# Side-chain chemistry at a minibinder interface with a DUF3764 protein

A helical surface that mixes charged side chains with glycine and alanine poses an awkward chemical problem. Its carboxylates interact readily with water, and its small residues offer little hydrophobic bulk to bury. The site considered here is such a surface, on a DUF3764 domain-containing protein from an unclassified Synechococcus. All structures are models, and the binding effects estimated from them have not been tested experimentally.

Target sequence: MLTHIVTFDLAVPYSQWLEGFDAHAAKRTEFGITTVFRGKAADADDKVCVILQAEPGVLERFMEASAEAMKDAGHKPETTQVKVYTA

Starting binder, 94 residues: SLEVFRRALREEIAPYLEDPGDLEYAFDLAERMVEGPEAARRFAEADPERGRKLRSLRFFLRAWEDELREHPEEVREYLRELRRELRAEAAAAQ

Folding the sequences together gives this model.
């Protein structure tokens, strides 16, 4: 089980992106991804942080499978940063 | 899996039971997503107010596009069944 801190910028307001993120919940659960946190920068409406837990390789498969849907929801893929932690 | 999609779809459409126009729009949108994401996008753009109101449903359907594309006739059959069920449920609530 790995903890992923994922940050990225948005092309849309946070509230609009959040609709797409929440709409993907069943798909994330099917992949075995647990959402620990989702939010935005306190002083910006277009910078997101999500903290996700999944087994090694799972998040990568999910992001590949969901790439176009995430872009459609407002994710700017070139701005994505991932830091990975284990206990 | 198509089983997870079917259970989740009912929950995603449930908020629209009180407005017959929204309910019909939701199923029309789902049929267009079976055709493909571009068809669904054009459908939403043709009615911007409903497109915005049901944007979450369009994103939900998009999340399952591989399953819709791989099993289009099974999904269409389920959509027809669910449409009949929810129409009856909406009418009974009157």
């Amino acid at each position: 089980m790995l903890t992923h801190i994922v940050t990225f910028d948005l092309a849309v307001p946070y509230s609009q992106w959040l609709e797409g993120f929440d709409a993907h919940a069943a798909k994330r659960t099917e992949f075995g991804i647990t959402t620990v946190f989702r939010g935005k920068a306190a002083d910006a409406d277009d910078k997101v942080c999500v903290i996700l837990q999944a087994e090694p390789g799972v998040l990568e498969r999910f992001m590949e499978a969901s790439a176009e849907a995430m872009k459609d929801a407002g994710h700017k893929p070139e701005t994505t940063q991932v830091k990975v932690y284990t206990a | 899996s198509l089983e997870v999609f079917r259970r989740a779809l009912r929950e995603e459409i449930a908020p629209y039971l009180e407005d017959p126009g929204d309910l019909e729009y939701a199923f029309d949108l789902a049929e267009r997503m079976v055709e493909g994401p571009e068809a669904a996008r054009r459908f939403a753009e043709a009615d911007p107010e409903r497109g915005r109101k049901l944007r979450s449903l369009r994103f939900f359907l998009r999340a399952w596009e591989d399953e819709l594309r791989e099993h289009p006739e099974e999904v269409r059959e389920y959509l027809r069944e669910l449409r009949r069920e929810l129409r009856a449920e909406a009418a009974a609530a009157q």

The binder meets the target mainly through helix 4, using Arg55, Phe59, Arg62, Ala63, Trp64 and Glu67. Elsewhere, binder Ser1 reaches target Glu30, and binder Arg41 pairs with target Asp72. Each variant is made from and compared with the reference, the best design up to that point.

## Helix 4 and the edge of helix 1

A63Y puts a large aromatic side chain in place of binder Ala63, which rests against target His24. The result is a large predicted loss. The variant cannot be placed reliably on the target, possibly because the ring needs more room than this close approach allows.

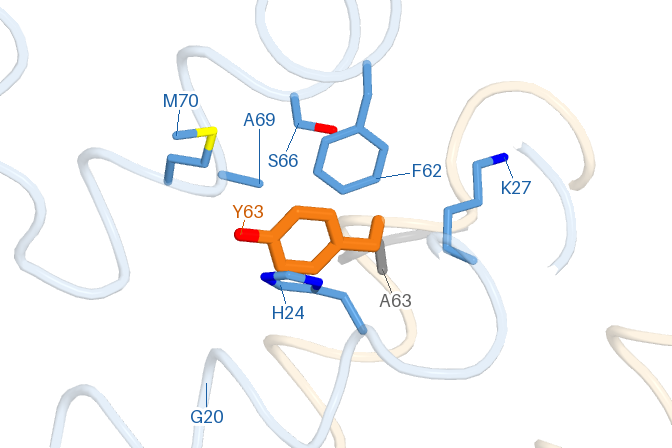
A63Y is shown with the old side chain in gray, the new one in orange and target residues, including Gly20, His24 and Lys27, in blue. Each close-up shows one of several predicted models, with close polar atoms joined by dashes; some don't hold up in repeat predictions, and the text doesn't count them.

In helix 1, A8S adds a hydroxyl to binder Ala8, which only grazes target Ala26. This brings a predicted gain, and the variant becomes the reference. Ser8 remains just as peripheral, but binder Ser1 acquires a further hydrogen bond to target Glu30, so the benefit may be indirect.

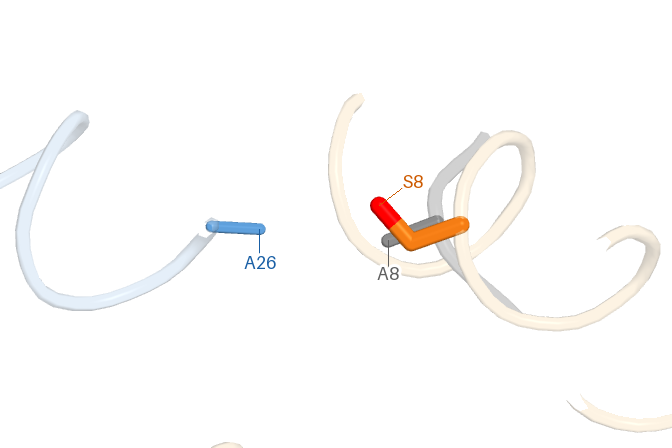
A8S is shown beside target Ala26.

F59S removes the ring of binder Phe59, which lies across target Gly20, Asp72 and Ala73. A large loss is predicted, and the model finds no dependable binding arrangement. Serine is probably too small to cover the shallow surface that glycine and alanine present.

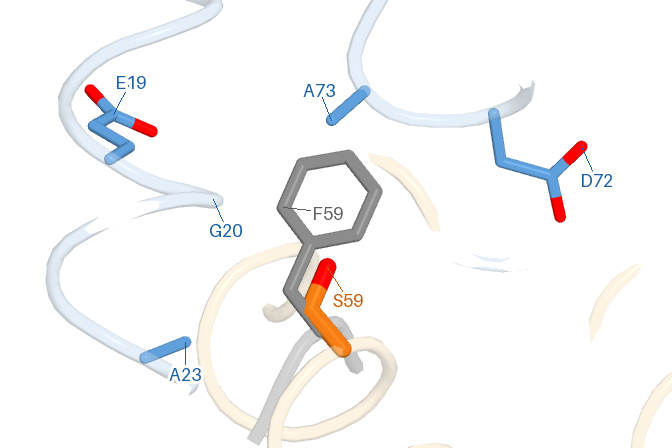
F59S is shown with target Glu19, Gly20, Ala23, Asp72 and Ala73.

F59K exchanges the same ring, over target Gly20, Asp72 and Ala73, for a flexible, positively charged chain. The predicted loss is large, and the binder's placement is uncertain. Despite the acidic residues nearby, a positive charge apparently cannot stand in for a flat aromatic face.

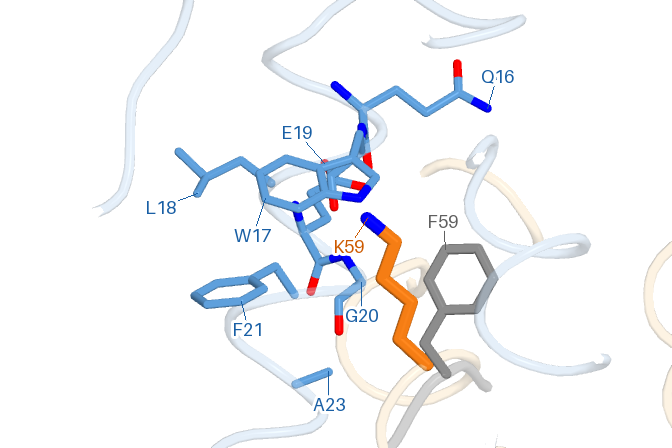
The F59K variant is laid onto the earlier design's pose, near target Gln16, Glu19, Gly20 and Ala23.

In the reference, binder Arg58 forms a salt bridge with target Asp72, and R58K keeps its charge on a shorter side chain. The change produces a large predicted loss. Lys58 has no persistent partner on the target, and the added hydrogen bond from binder Ser1 to target Glu30 disappears. Reaching the carboxylate may require the length of arginine.

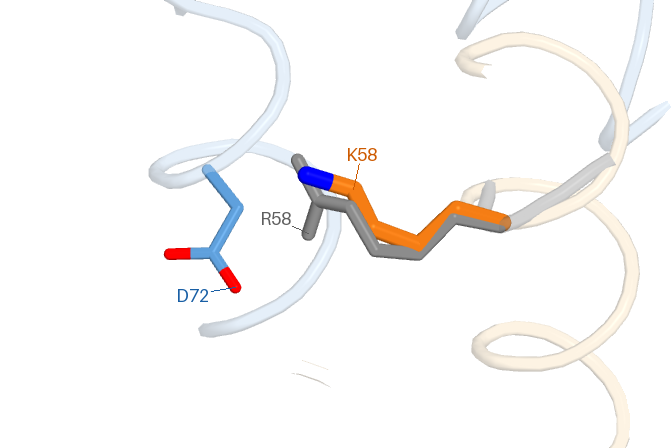
R58K is shown with target Asp72.

F59Y adds a hydroxyl to the binder ring that covers target Gly20, Asp72 and Ala73. A gain is predicted, and Tyr59 joins Ser8 in the reference. Tyrosine preserves the earlier packing, extends it to target Gln16 and Glu19, and forms a hydrogen bond with Gln16. These additions probably explain the gain, which comes even though binder Ser1 gives up its added hydrogen bond to target Glu30.

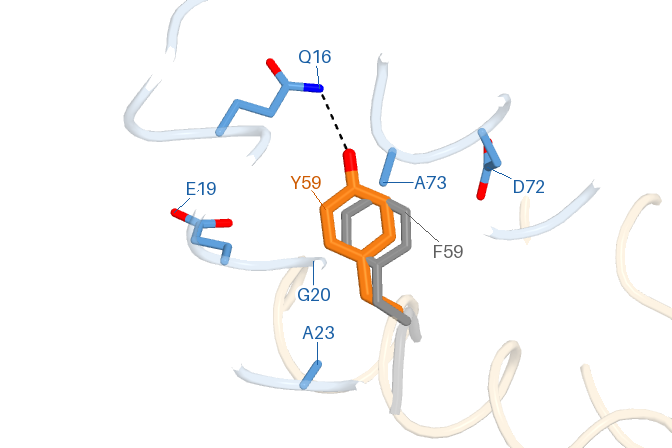
F59Y is shown among target Gln16, Glu19, Gly20, Asp72 and Ala73.

## The arginines around binder position 59

R55N places a short, neutral amide at binder Arg55, which lies against target Gln16 and forms a salt bridge with Glu19. The variant shows a large predicted loss. Asn55 scarcely reaches Glu19, and binder Tyr59 loses its packing against target Gln16 and Asp72. Arginine may therefore both supply an ion pair and help seat the ring one helical turn away.

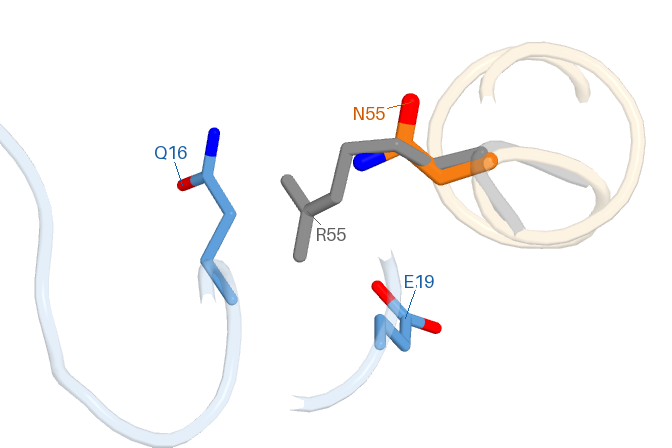
R55N is shown with target Gln16 and Glu19.

Binder Arg62 lies along target Glu68 and Ala69 and pairs with Asp72; R62K trades its guanidinium group for an amine. A large predicted loss follows. Lys62 contacts and pairs with Glu68 instead, and binder Glu65 now sits near that like-charged target residue. Binder Arg58 loses its salt bridge, and Tyr59 its packing against target Gln16 and Asp72, suggesting that the new pairing disturbs the neighboring contacts.

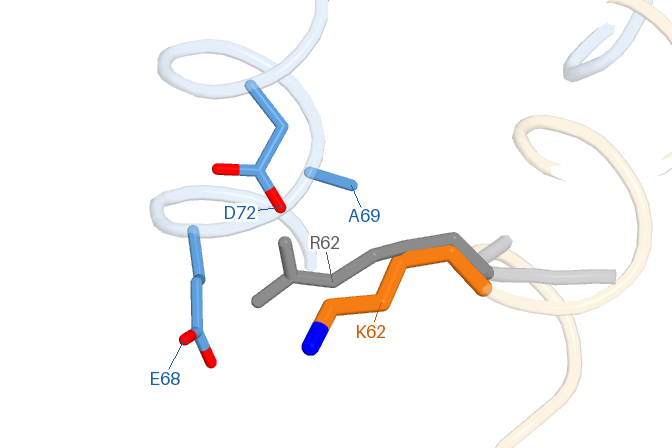
R62K is shown with target Glu68, Ala69 and Asp72.

R62A shortens the same arginine, with its contacts to target Glu68, Ala69 and Asp72, to a methyl group. The outcome is a predicted loss, though a smaller one than with lysine. Ala62 makes only glancing contact with Ala69, and the rest of the interface holds. Removing the salt bridge seems to cost less here than redirecting it.

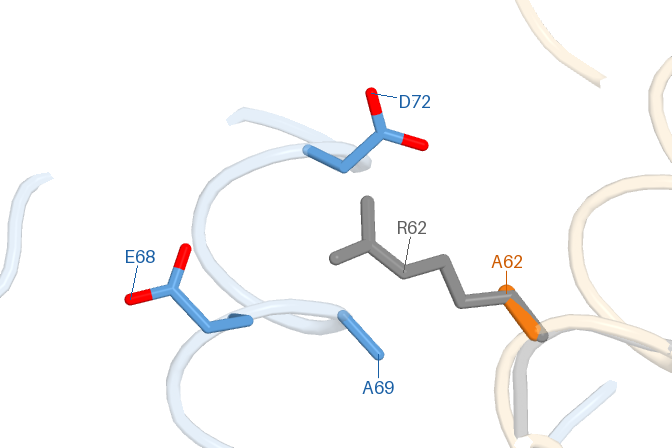
R62A is shown opposite target Glu68, Ala69 and Asp72.

With R58Q, a neutral amide replaces binder Arg58, a salt-bridge partner of target Asp72. The models predict a large loss. Gln58 makes no lasting contact with the target, and binder Tyr59 no longer lies closely against target Gln16 or Asp72. Together with the lysine variant, this suggests that position 58 needs the reach and shape of arginine, which charge or polarity alone cannot supply.

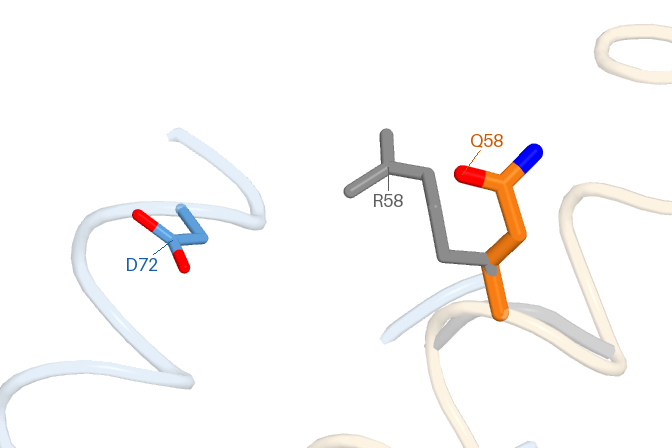
R58Q is shown beside target Asp72.

## The amino terminus and binder positions 62 and 63

A63D introduces a carboxylate where the methyl of binder Ala63 meets target His24. It gives a large predicted loss, with no well-defined complex. Aspartate is larger than alanine, costly to remove from water and less favorable in a helix, and any of these properties could contribute.

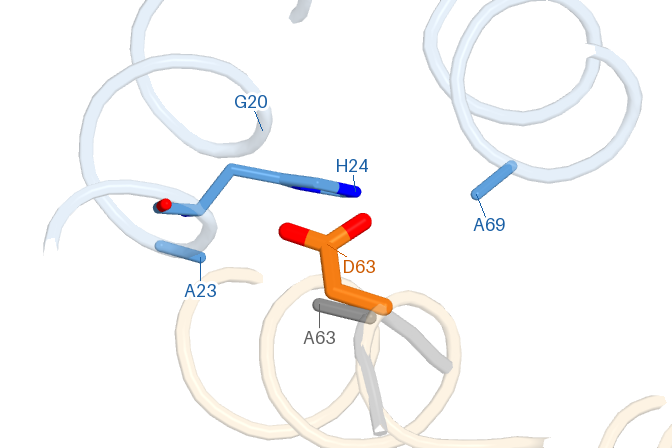
The A63D variant is laid onto the earlier design's pose, with target Gly20, Ala23, His24 and Ala69.

S1P alters the binder's first residue, whose backbone forms a hydrogen bond with target Glu30. Here the prediction is a loss. Pro1 only brushes Glu30, and binder Tyr59 loses its packing against target Gln16. Binder Glu67 is no longer close to Glu30, but any relief of repulsion appears insufficient. Proline ties the backbone nitrogen into a ring, which may hinder the terminal hydrogen bond.

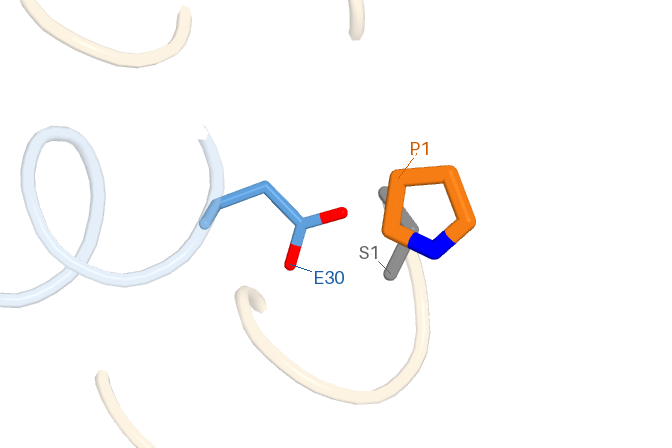
S1P is shown with target Glu30.

R62H sets an imidazole where binder Arg62 spans target Glu68, Ala69 and Asp72. The predicted loss is large. His62 retains contact with Ala69 alone, as might be expected of a shorter, mostly neutral side chain. The contacts do not explain why it fares worse than alanine.

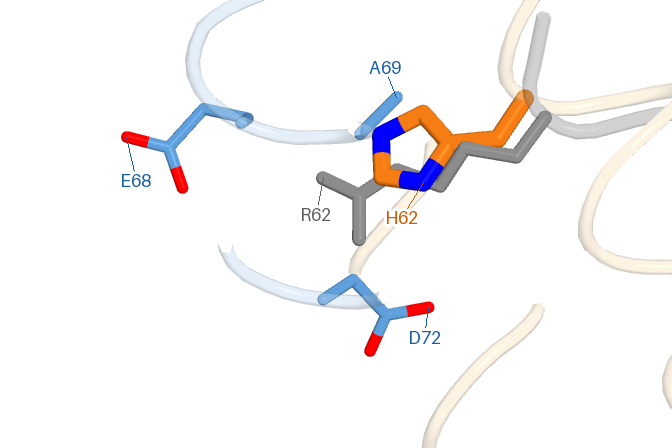
R62H is shown near target Glu68, Ala69 and Asp72.

S1R puts a long, positive side chain on the binder residue whose backbone bonds to target Glu30. This variant incurs a large predicted loss. Arg1 lies against Glu30 without forming a salt bridge, and the backbone hydrogen bond is gone. Binder Ala63 gains a backbone hydrogen bond to target Lys27, and binder Glu67 no longer approaches Glu30. As with proline, the missing terminal bond may matter, although the size of the loss remains unexplained.

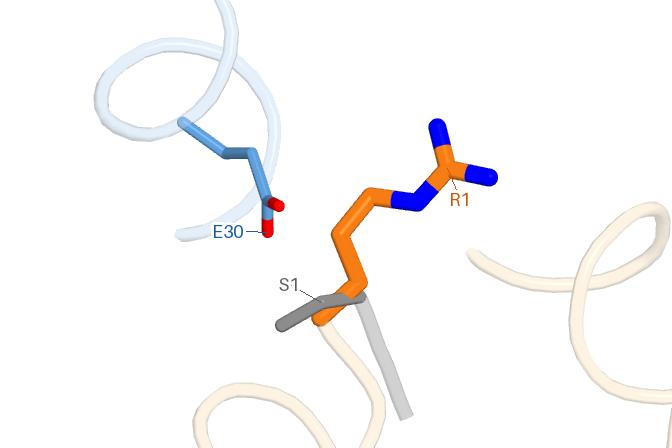
S1R is shown beside target Glu30.

A63G deletes the binder methyl group that touches target His24. A large loss is predicted, despite new polar contacts. The Gly63 backbone forms hydrogen bonds with target His24 and Lys27, and the binder Tyr59 backbone with His24. Binder Ser1 also adds a hydrogen bond to target Glu30, and binder Arg62 a salt bridge to target Glu68. The missing methyl and the low helix propensity of glycine may outweigh these additions.

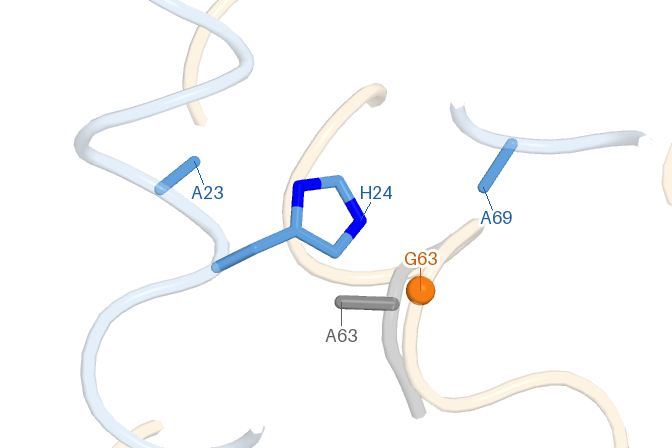
A63G is shown with target Ala23, His24 and Ala69.

## The target face from Gln16 to His24

R55S substitutes a small hydroxyl side chain for binder Arg55, which contacts target Gln16 and pairs with Glu19. The change leads to a large predicted loss. Ser55 forms a hydrogen bond with Glu19, but binder Arg58 loses its salt bridge to target Asp72, and binder Tyr59 its packing against Gln16 and Asp72. A short, neutral link seems a poor substitute for the longer ion pair.

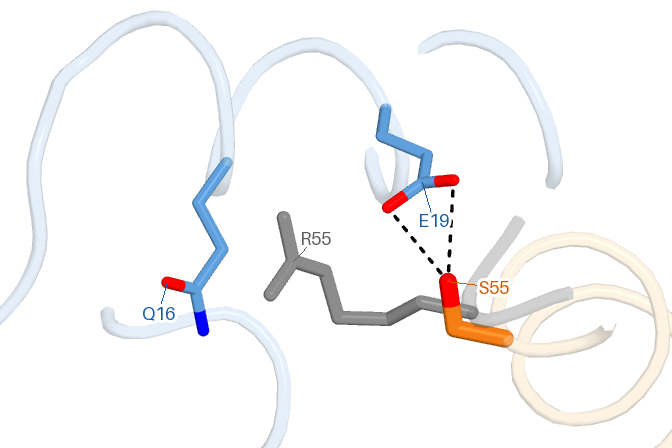
R55S is shown opposite target Gln16 and Glu19.

R55V replaces that arginine, next to target Gln16 and Glu19, with a branched hydrocarbon. The result is a large predicted loss, and no binding orientation emerges with any certainty. Valine cannot pair with a carboxylate, so the absent salt bridge is a plausible cause shared with asparagine and serine. Its branching near the backbone may also weaken the helix.

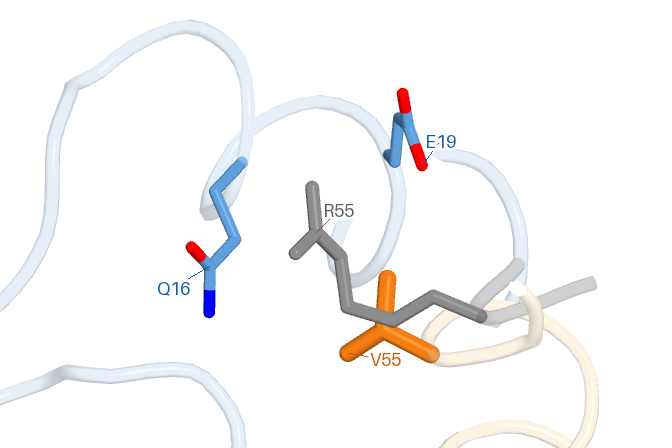
R55V is shown near target Gln16 and Glu19.

Y59L puts an aliphatic side chain in place of binder Tyr59, which covers target Gln16, Glu19, Gly20, Asp72 and Ala73 and forms a hydrogen bond with Gln16. The models indicate a large loss. Leu59 still meets Gly20, Asp72 and Ala73 but leaves Gln16 and Glu19, while binder Arg55 gains a hydrogen bond to the Gln16 backbone. Hydrophobicity alone appears insufficient, probably because leucine lacks the flat face and polar tip of tyrosine.

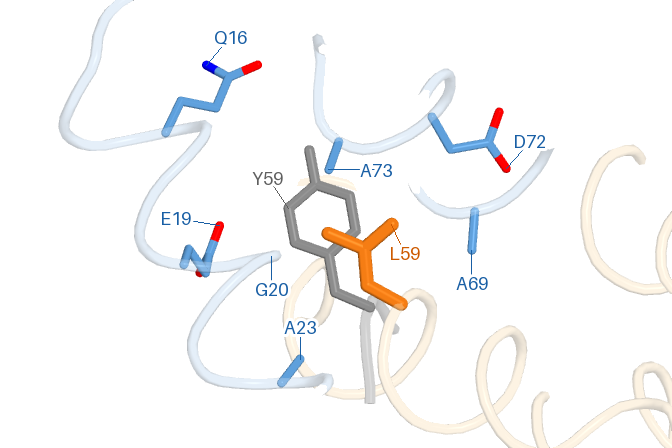
Y59L is shown among target Gln16, Glu19, Gly20, Asp72 and Ala73.

A63Q extends binder Ala63, which abuts target His24, into a flexible, neutral amide. It carries a large predicted loss, and the modeled complex is unreliable. Aromatic, acidic and neutral polar replacements all have this effect, so limited space is the simplest common explanation.

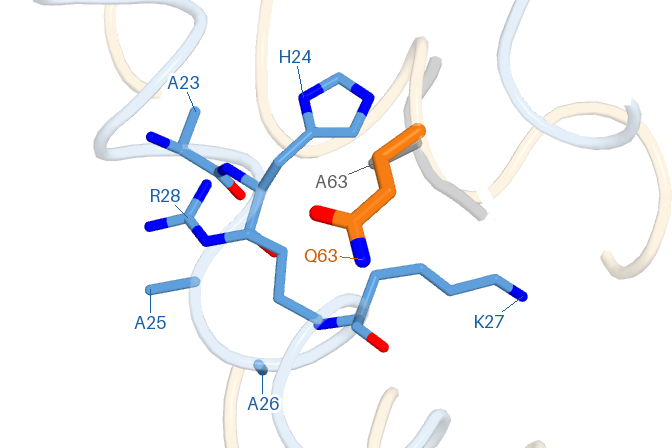
The A63Q variant is laid onto the earlier design's pose, near target Ala23, His24, Ala26 and Lys27.

## The interface as a whole

The best design carries A8S and F59Y. It shows a large predicted gain over the starting binder, and its interface is modeled with confidence.

Final binder sequence: SLEVFRRSLREEIAPYLEDPGDLEYAFDLAERMVEGPEAARRFAEADPERGRKLRSLRYFLRAWEDELREHPEEVREYLRELRRELRAEAAAAQ

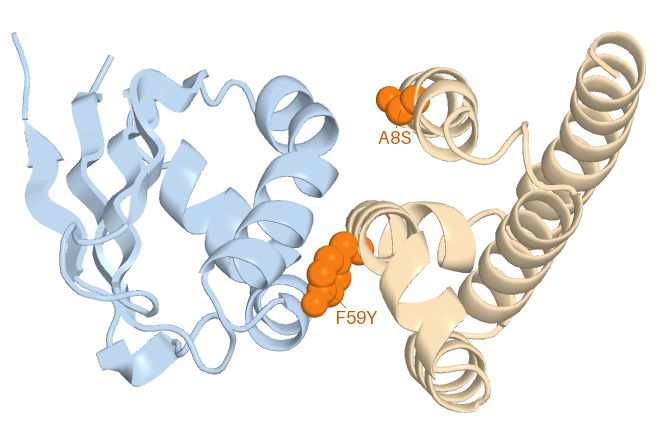
The final complex is shown with the target in pale blue, the binder in pale orange and the side chains that differ from the start as orange spheres.

The predictions favor a binder helix with an aromatic ring flanked by arginines. Position 59 is best served by tyrosine, which covers target Gly20 and Ala73 and forms a hydrogen bond with Gln16. Binder Arg55 pairs with target Glu19, while Arg58 and Arg62 converge on target Asp72. Alanine at position 63 suits the close approach to target His24. Serine is favored at position 1, where the backbone bonds to target Glu30, and at position 8, where its effect may be indirect. Binder Trp64 lies across target Ala26, Lys27 and Glu30, and binder Glu67 pairs with Lys27 near the like-charged Glu30, but no variant tests either position.

The predictions argue against nonaromatic residues at binder position 59, glycine or anything larger than alanine at 63, and proline or arginine at the amino terminus. They also disfavor shortening the arginines at 55, 58 and 62, even when lysine preserves the charge at 58 or 62. On this surface, complementary charge appears to help only when the side chain also has the length and shape to meet its partner without disturbing its neighbors.